Q: The target is a cyclic nucleotide-binding domain-containing protein from Nitrospirota.

Target sequence: MPDLATEIKTQSLLRGLEHAEVVKIASLLETARFAKDEYVFKESTPCRGVYMIRSGRIEISKTTADGWRQPLVLLARDHFLGEIALLERSNHATDARAIDPAELYVLADTAFEELERTDPVLMLKIIKNIAIIGGLNVRRMNEKFLKALVNY

Starting minibinder: MSEDEEEEEDFEDFFREQFELAKRYSVLVEVAMEYIEKGKDLEDVIEEVEEEEDVDQSFLRILKIMARAQESNDPEAKEILEEIFEELAELL

Structure prediction before any mutation:
Amino acid sequence: MPDLATEIKTQSLLRGLEHAEVVKIASLLETARFAKDEYVFKESTPCRGVYMIRSGRIEISKTTADGWRQPLVLLARDHFLGEIALLERSNHATDARAIDPAELYVLADTAFEELERTDPVLMLKIIKNIAIIGGLNVRRMNEKFLKALVNY
Amino acid sequence: MSEDEEEEEDFEDFFREQFELAKRYSVLVEVAMEYIEKGKDLEDVIEEVEEEEDVDQSFLRILKIMARAQESNDPEAKEILEEIFEELAELL
């Protein structure tokens, strides 16, 4: 059976990592499973870490002042989420809900902070992937703002 | 106001906030690239950004991680820093 390092090397958060670095990350990961309609995290709750999607689909949404839920983006295998709250050391600004059964890997906030201290080159590679994906998401949102909404 | 109009305003406010964030990144990418090309420490950029009241905390955290990697004097770190700024400049 393939080991965890082999399974996660396709994850976008880990793009460009050397094999030994992927093995190191694999040793730090937790696995979390969510049933359909179960929340991975909710707006205004504490950050657990950054999540990577192994399977299933996660809808990111925000609740308006009058209680209406606005879907923002649909994430699937190899996407990551929760990184903003992790970077800001803040509560989540959005809801994340499994719209079908999902399995996620979690890099806990404490593991992220330890890597930041002990392995700055590895952390820099992870930050590169976060920054690039963040820029693409903003560009897509600008296009949706000016035109009809279309999700990946 | 109708519910559809309120919904659209909330949606537009969220996207406007994301757009302003991208503009900040674009300016700071140009400044950070100049620092790296001139061999200056990113710590000076961080000190300036920390003094701003409306500083984006995720961006500040990213800058601090980059600065720590720069301080390691690892040649791979320098190469990755250049790649990050080049790719961000093309995206933003």
């Amino acid at each position: 059976m393939p080991d965890l390092a082999t399974e996660i090397k396709t994850q976008s958060l880990l793009r460009g990592l050397e094999h030994a670095e992927v093995v190191k990350i694999a040793s730090l990961l937790e696995t979390a499973r969510f049933a359909k309609d179960e929340y991975v995290f909710k707006e205004s709750t504490p950050c657990r870490g950054v999540y990577m999607i192994r399977s299933g689909r996660i809808e990111i949404s925000k609740t308006t002042a009058d209680g209406w839920r606005q879907p923002l983006v649909l994430l699937a295998r190899d996407h990551f989420l929760g990184e903003i709250a992790l970077l800001e050391r803040s509560n989540h600004a959005t809801d994340a809900r499994a719209i079908d059964p999902a399995e996620l890997y979690v890099l806990a906030d404490t593991a992220f902070e330890e890597l930041e201290r002990t392995d700055p080159v590895l952390m820099l590679k992870i930050i590169k992937n976060i920054a690039i994906i963040g820029g693409l998401n903003v560009r897509r949102m600008n296009e949706k703002f000016l035109k009809a909404l279309v999700n990946y | 106001m109708s519910e559809d109009e309120e919904e659209e305003e909330d949606f537009e406010d969220f996207f406007r906030e994301q757009f302003e964030l991208a503009k900040r990144y674009s300016v700071l990418v140009e400044v950070a690239m100049e620092y790296i090309e001139k061999g200056k420490d990113l710590e000076d950029v961080i000190e300036e950004v920390e003094e701003e009241e409306d500083v984006d905390q995720s961006f500040l955290r990213i800058l601090k991680i980059m600065a720590r990697a720069q301080e390691s004097n690892d040649p791979e770190a320098k190469e990755i820093l250049e790649e990050i700024f080049e790719e961000l400049a093309e995206l933003l």

A: Every structure and outcome here is a computed prediction, untested by experiment.

Q: The first step changes the binder with E7D, E12D, F19H and A69H. E7 grazes target W68, E12 has no steady partner, F19 touches N142, and A69 rests against P120 and L124. Is the predicted effect on affinity positive, negative or null?

A: Strongly negative, so the starting design remains the current lead. The variant has no reliable placement on the target. Histidine may be too bulky and polar for alanine's nonpolar spot, but no change is isolated.

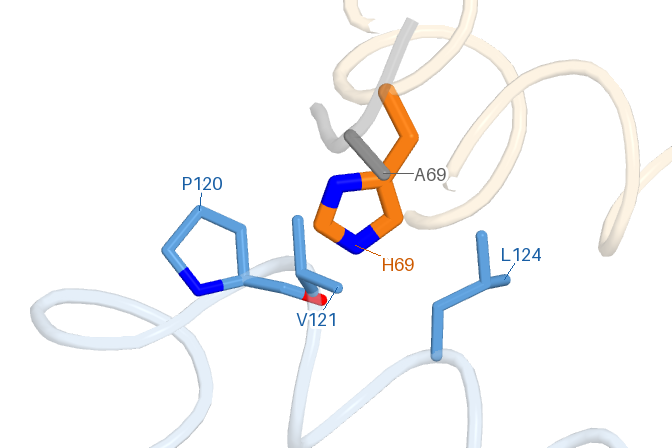
Binder change A69H near target P120, V121 and L124, with old side chains gray, new ones orange and target residues blue. Only one of the repeated predictions is pictured each time, with dashes for its possible hydrogen bonds; the text goes by what most predictions agree on, which may be fewer bonds.

Q: Next come F15M, F19Q, I84E and L88M. On the target, F15 touches M141 and F145, F19 meets N142, I84 lies against L124 and K128, and L88 against A131. What does this do to affinity?

A: It reduces predicted affinity, and the lead stands. Binder M15 loses M141, Q19 has no steady partner, E84 keeps only K128, and M88 just brushes A131. Thinner hydrophobic packing probably explains the loss.

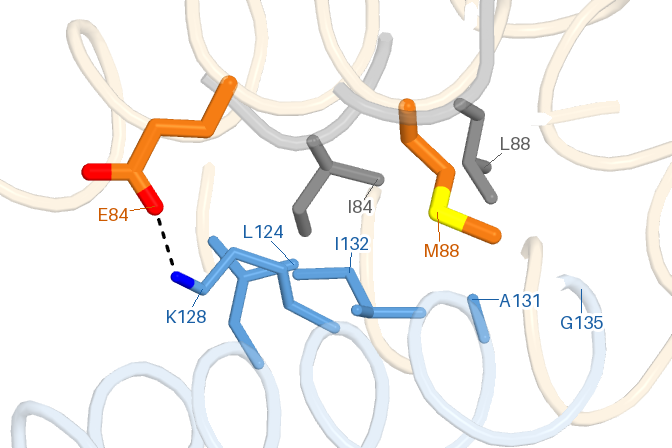
Binder changes I84E and L88M near target L124, K128, A131, I132 and G135.

Q: Take E3L and S58A. Binder E3 has no steady contact, while S58 in helix 3 touches target L87 and E88. Do they strengthen or weaken the complex?

A: Neither, by prediction, so they are set aside. Binder L3 also lacks a partner, and A58 keeps serine's neighbors, suggesting the hydroxyl adds little.

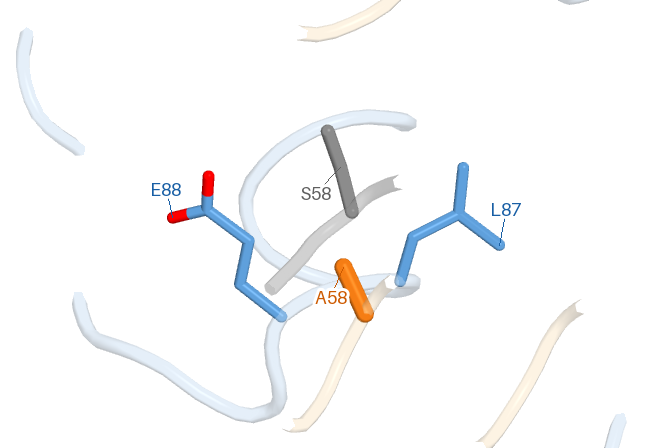
Binder change S58A beside target L87 and E88.

Q: Binder F11 lies against target Q70 and L149, and binder E83 forms a salt bridge with K128. Would the F11I, E83P variant outcompete the current lead?

A: No, it is predicted to lose badly, with no dependable bound arrangement. Proline removes the charge and may disrupt helix 4, while isoleucine offers less surface than phenylalanine. Either could be responsible.

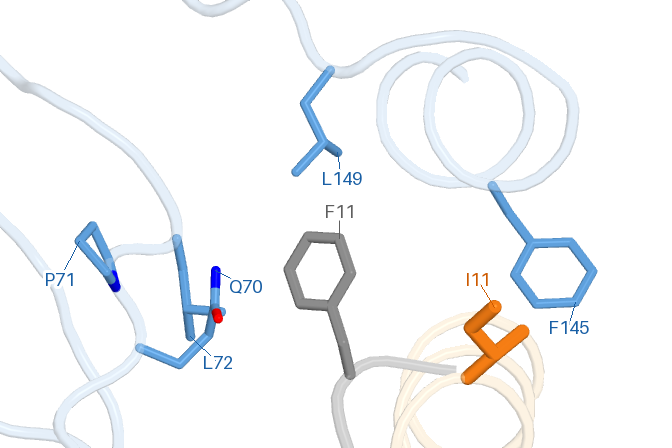
Binder change F11I, overlaid on the earlier design's pose, near target Q70, L72, F145 and L149.

Q: How would Q18Y and L92I change engagement? Binder Q18 touches target M141, and L92, at the chain's end, has no steady partner.

A: Predicted engagement is about the same, and neither is kept. Binder Y18 retains M141 and adds a hydrogen bond to N142, while I92 stays free. The extra contact brings no evident gain.

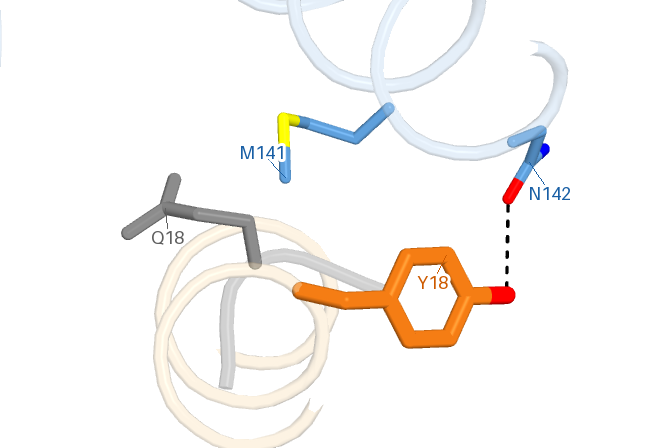
Binder change Q18Y beside target M141 and N142, with the old binder overlaid on the new pose.

Q: Now E3L and S58A return with D10G and I65Y. Binder D10 touches target T64, and I65 in helix 3 touches F112, E116, M123 and I127. Positive, negative or null?

A: Positive in the prediction, and all four enter the current lead. Binder Y65 gives up F112 but keeps the other neighbors and hydrogen-bonds to E116. Tyrosine plausibly suits a hydrophobic patch with an acidic edge. Binder A58 adds target I84, G10 skims Q70, and L3 stays free. Since E3L and S58A made little difference earlier, I65Y or D10G is the likelier cause.

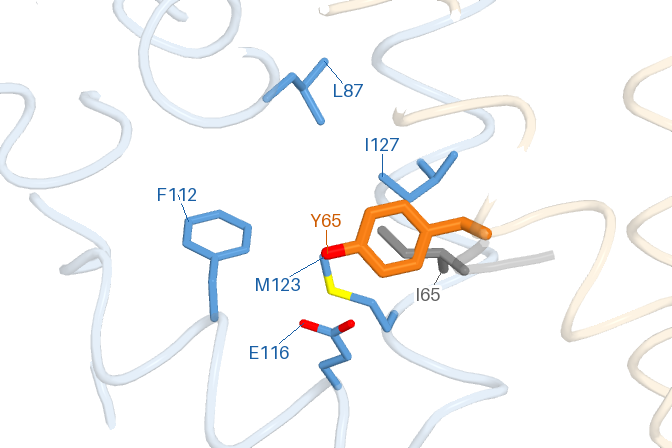
Binder change I65Y among target L87, F112, E116, M123 and I127.

Q: What do Q18N and R68K do to affinity? Binder Q18 touches target M141, and R68 forms a salt bridge with E116.

A: They leave predicted affinity about where it was and are not adopted. Binder N18 still reaches M141, while K68 only brushes E116. That salt bridge seems dispensable, perhaps because binder R61 and Y65 also engage E116.

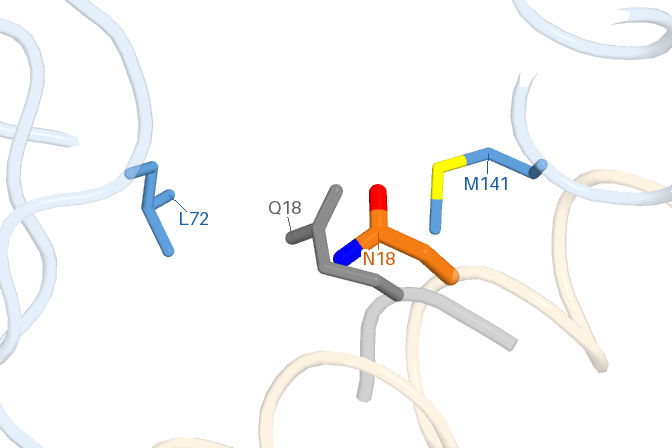
Binder change Q18N near target L72 and M141.

Q: The next step is E9D, R61W, L81Y and I84R. Binder E9 sits near the like-charged target D66, L81 grazes L124, and I84 touches L124 and K128. Binder R61 lies against target L87 and R89, hydrogen-bonds to the L87 backbone and forms a salt bridge with E116. Stronger or weaker?

A: Much weaker by prediction, with no trustworthy pose, so the lead holds. Tryptophan cannot make the salt bridge, and binder R84 would bring positive charge beside target K128. Both are plausible causes.

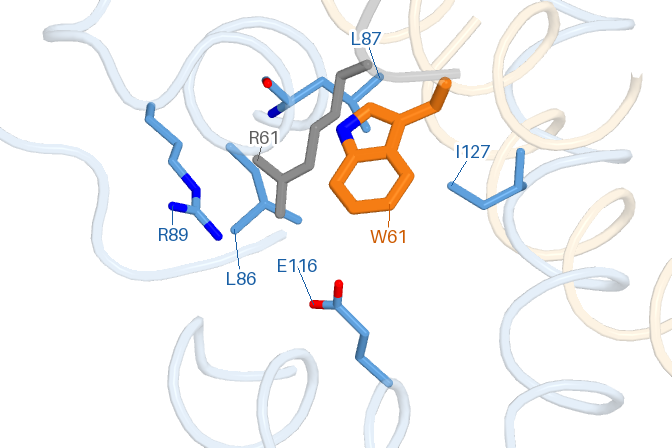
Binder change R61W, overlaid on the earlier design's pose, near target L86, L87, R89 and E116.

Q: Would Y25Q with R61M outcompete the current lead? Binder Y25 hydrogen-bonds to the backbone of target A131 and touches G135 and V138, while R61 has the contacts just described.

A: No, it would be expected to lose. Binder Q25 merely skims V138, and M61 keeps only L87. Methionine removes the like-charge pairing with target R89, but the lost hydrogen bonds, salt bridge and packing apparently matter more.

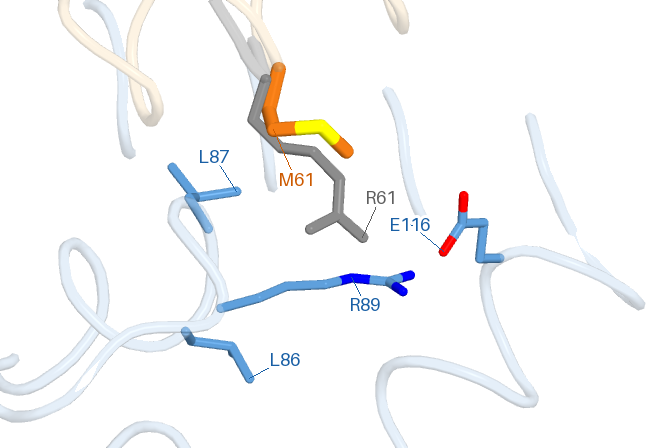
Binder change R61M near target L86, L87, R89 and E116.

Q: How would Y65F and L92D change engagement? Binder Y65 hydrogen-bonds to target E116 and touches M123 and I127, and L92 now grazes V138.

A: They weaken predicted engagement and are dropped. Binder F65 touches P120, M123, L124 and I127 but loses E116, and D92 has no steady partner. This suggests the tyrosine hydroxyl is useful, though the new charge at the binder's end may also cost something.

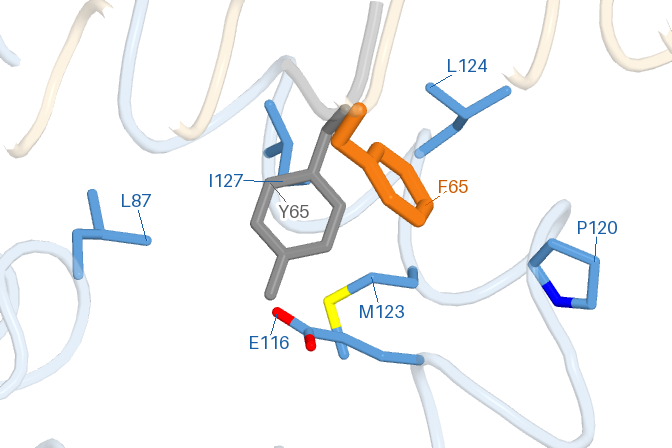
Binder change Y65F among target E116, P120, M123, L124 and I127.

Q: Consider E7Q, A22I, A77V and E90Q. Binder E7 touches target W68, A22 touches V138, A77 grazes L124, and E90 grazes R139. Is the effect positive, negative or null?

A: Sharply negative in the prediction, leaving the lead unchanged. Binder Q7 loses W68, I22 touches V138 and N142, V77 brushes V121 and L124, and Q90 still skims R139. Binder Y25 loses its hydrogen bond, possibly because isoleucine nudges helix 1 away. The contacts do not fully explain so large a drop.

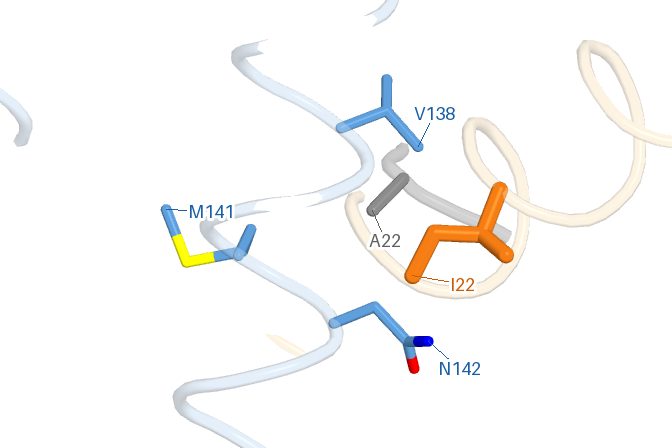
Binder change A22I near target V138, M141 and N142.

Q: What do F19P, D56E, R61L and L92P do to affinity? In the current lead, F19 touches target F145, D56 sits near the like-charged E88, R61 engages L87, R89 and E116, and L92 grazes V138.

A: They greatly reduce predicted affinity and are discarded. No convincing complex emerges. Proline probably distorts helix 1, and leucine cannot reproduce arginine's polar bonds.

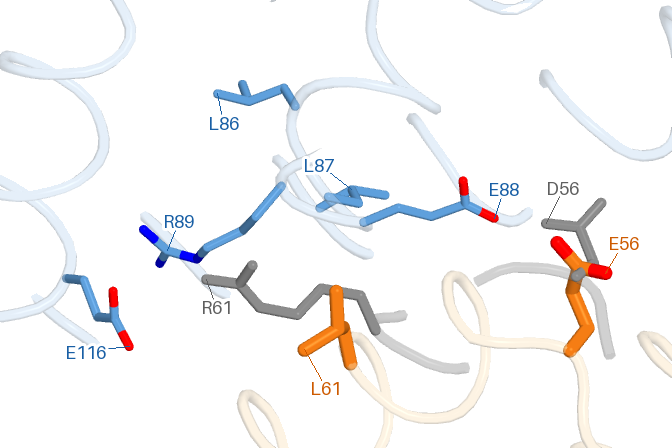
Binder changes R61L and D56E near target L86, L87, E88, R89 and E116.

Q: Do F19G and L88M strengthen or weaken the complex? Binder F19 rests against target F145, and binder L88 against A131.

A: They weaken the modelled complex, so the lead stays. Neither new residue holds a steady contact. Glycine removes the aromatic ring and may loosen the helix, and methionine again seems a poorer fit against A131, though it is never tried alone.

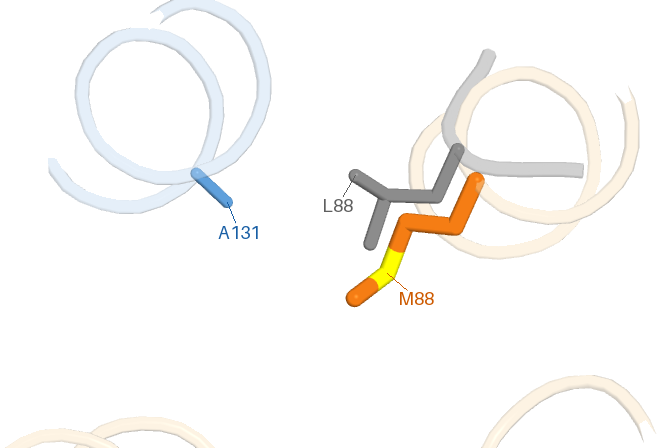
Binder change L88M near target A131.

Q: Would D13E with I62L outcompete the current lead? Binder D13 has no steady partner, and I62 sits against target L87, I127 and A131.

A: No, it is expected to lose by a wide margin. Binder E13 reaches target K62, while binder L62 keeps L87 and I127 but loses A131. Binder F19 also loses F145, and Y25 its hydrogen bond. Isoleucine's branching may matter for seating the binder, though the size of the loss is hard to explain.

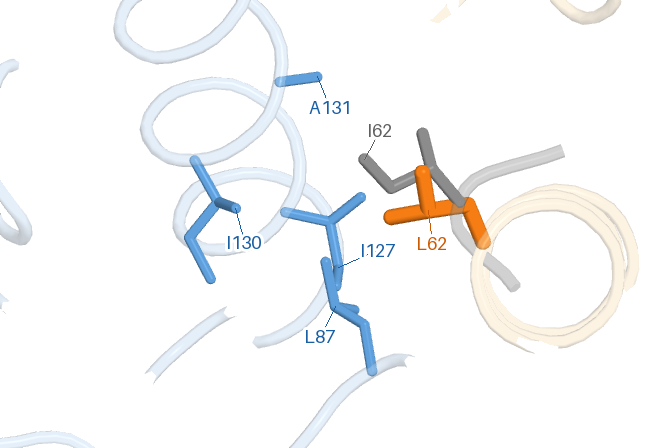
Binder change I62L among target L87, I127, I130 and A131.

Q: How would N73G and L91I change engagement? Binder N73 is in a loop with no steady target contact, and L91 in helix 4 touches target I132, G135 and L136.

A: They strengthen predicted engagement greatly, and both are kept. Binder I91 trades I132 for R139, G73 stays free, and binder F11 and F14 gain contacts around target Q70, K62 and T64. Glycine may ease the turn before helix 4 while isoleucine reseats its end, but their contributions cannot be separated.

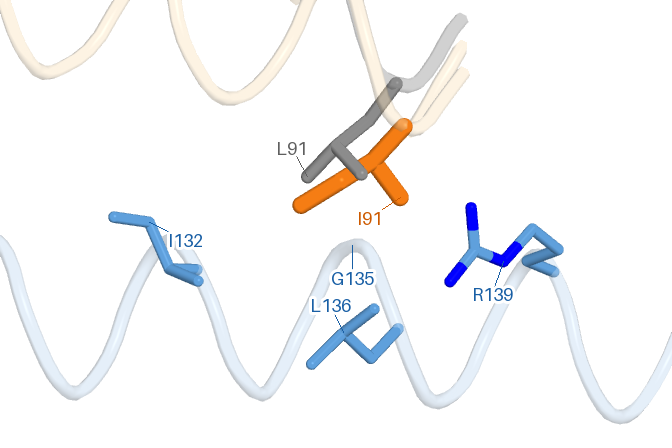
Binder change L91I near target I132, G135, L136 and R139.

Q: Which design is best overall?

A: That one, carrying E3L, D10G, S58A, I65Y, N73G and L91I. It is predicted to bind far better than the start, with a confidently modelled interface.

Final sequence: MSLDEEEEEGFEDFFREQFELAKRYSVLVEVAMEYIEKGKDLEDVIEEVEEEEDVDQAFLRILKYMARAQESGDPEAKEILEEIFEELAEIL

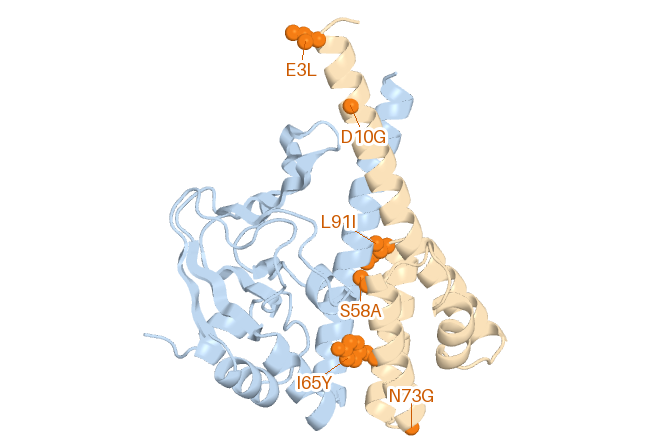
The final complex, with the target pale blue, the binder pale orange and side chains that differ from the start as orange spheres.

Q: What does this target want from a binder?

A: The predictions favor broad hydrophobic packing with a few well-placed polar bonds, although combined changes leave individual roles uncertain. In binder helix 1, they favor aromatic F11, F14, F15 and F19 against target Q70, L72, M141 and F145, a small residue at 22, and Y25 reaching the A131 backbone. Position 18 is tolerant.

In helix 3, they favor isoleucine at 62 against target L87, I127 and A131, with R61 and Y65 bonding to E116. In helix 4, they favor nonpolar I84, L88 and I91 along the target helix from K128 to R139, with glycine at 73 in the preceding loop. Binder E76, E83 and E87 complement target K125, K128 and R15.

They disfavor variants that put proline in a helix, add charge at binder position 84, enlarge A22 or A69, or replace F19 or R61. Even swapping isoleucine and leucine deserves care, since such swaps accompany both a large predicted loss and a large predicted gain.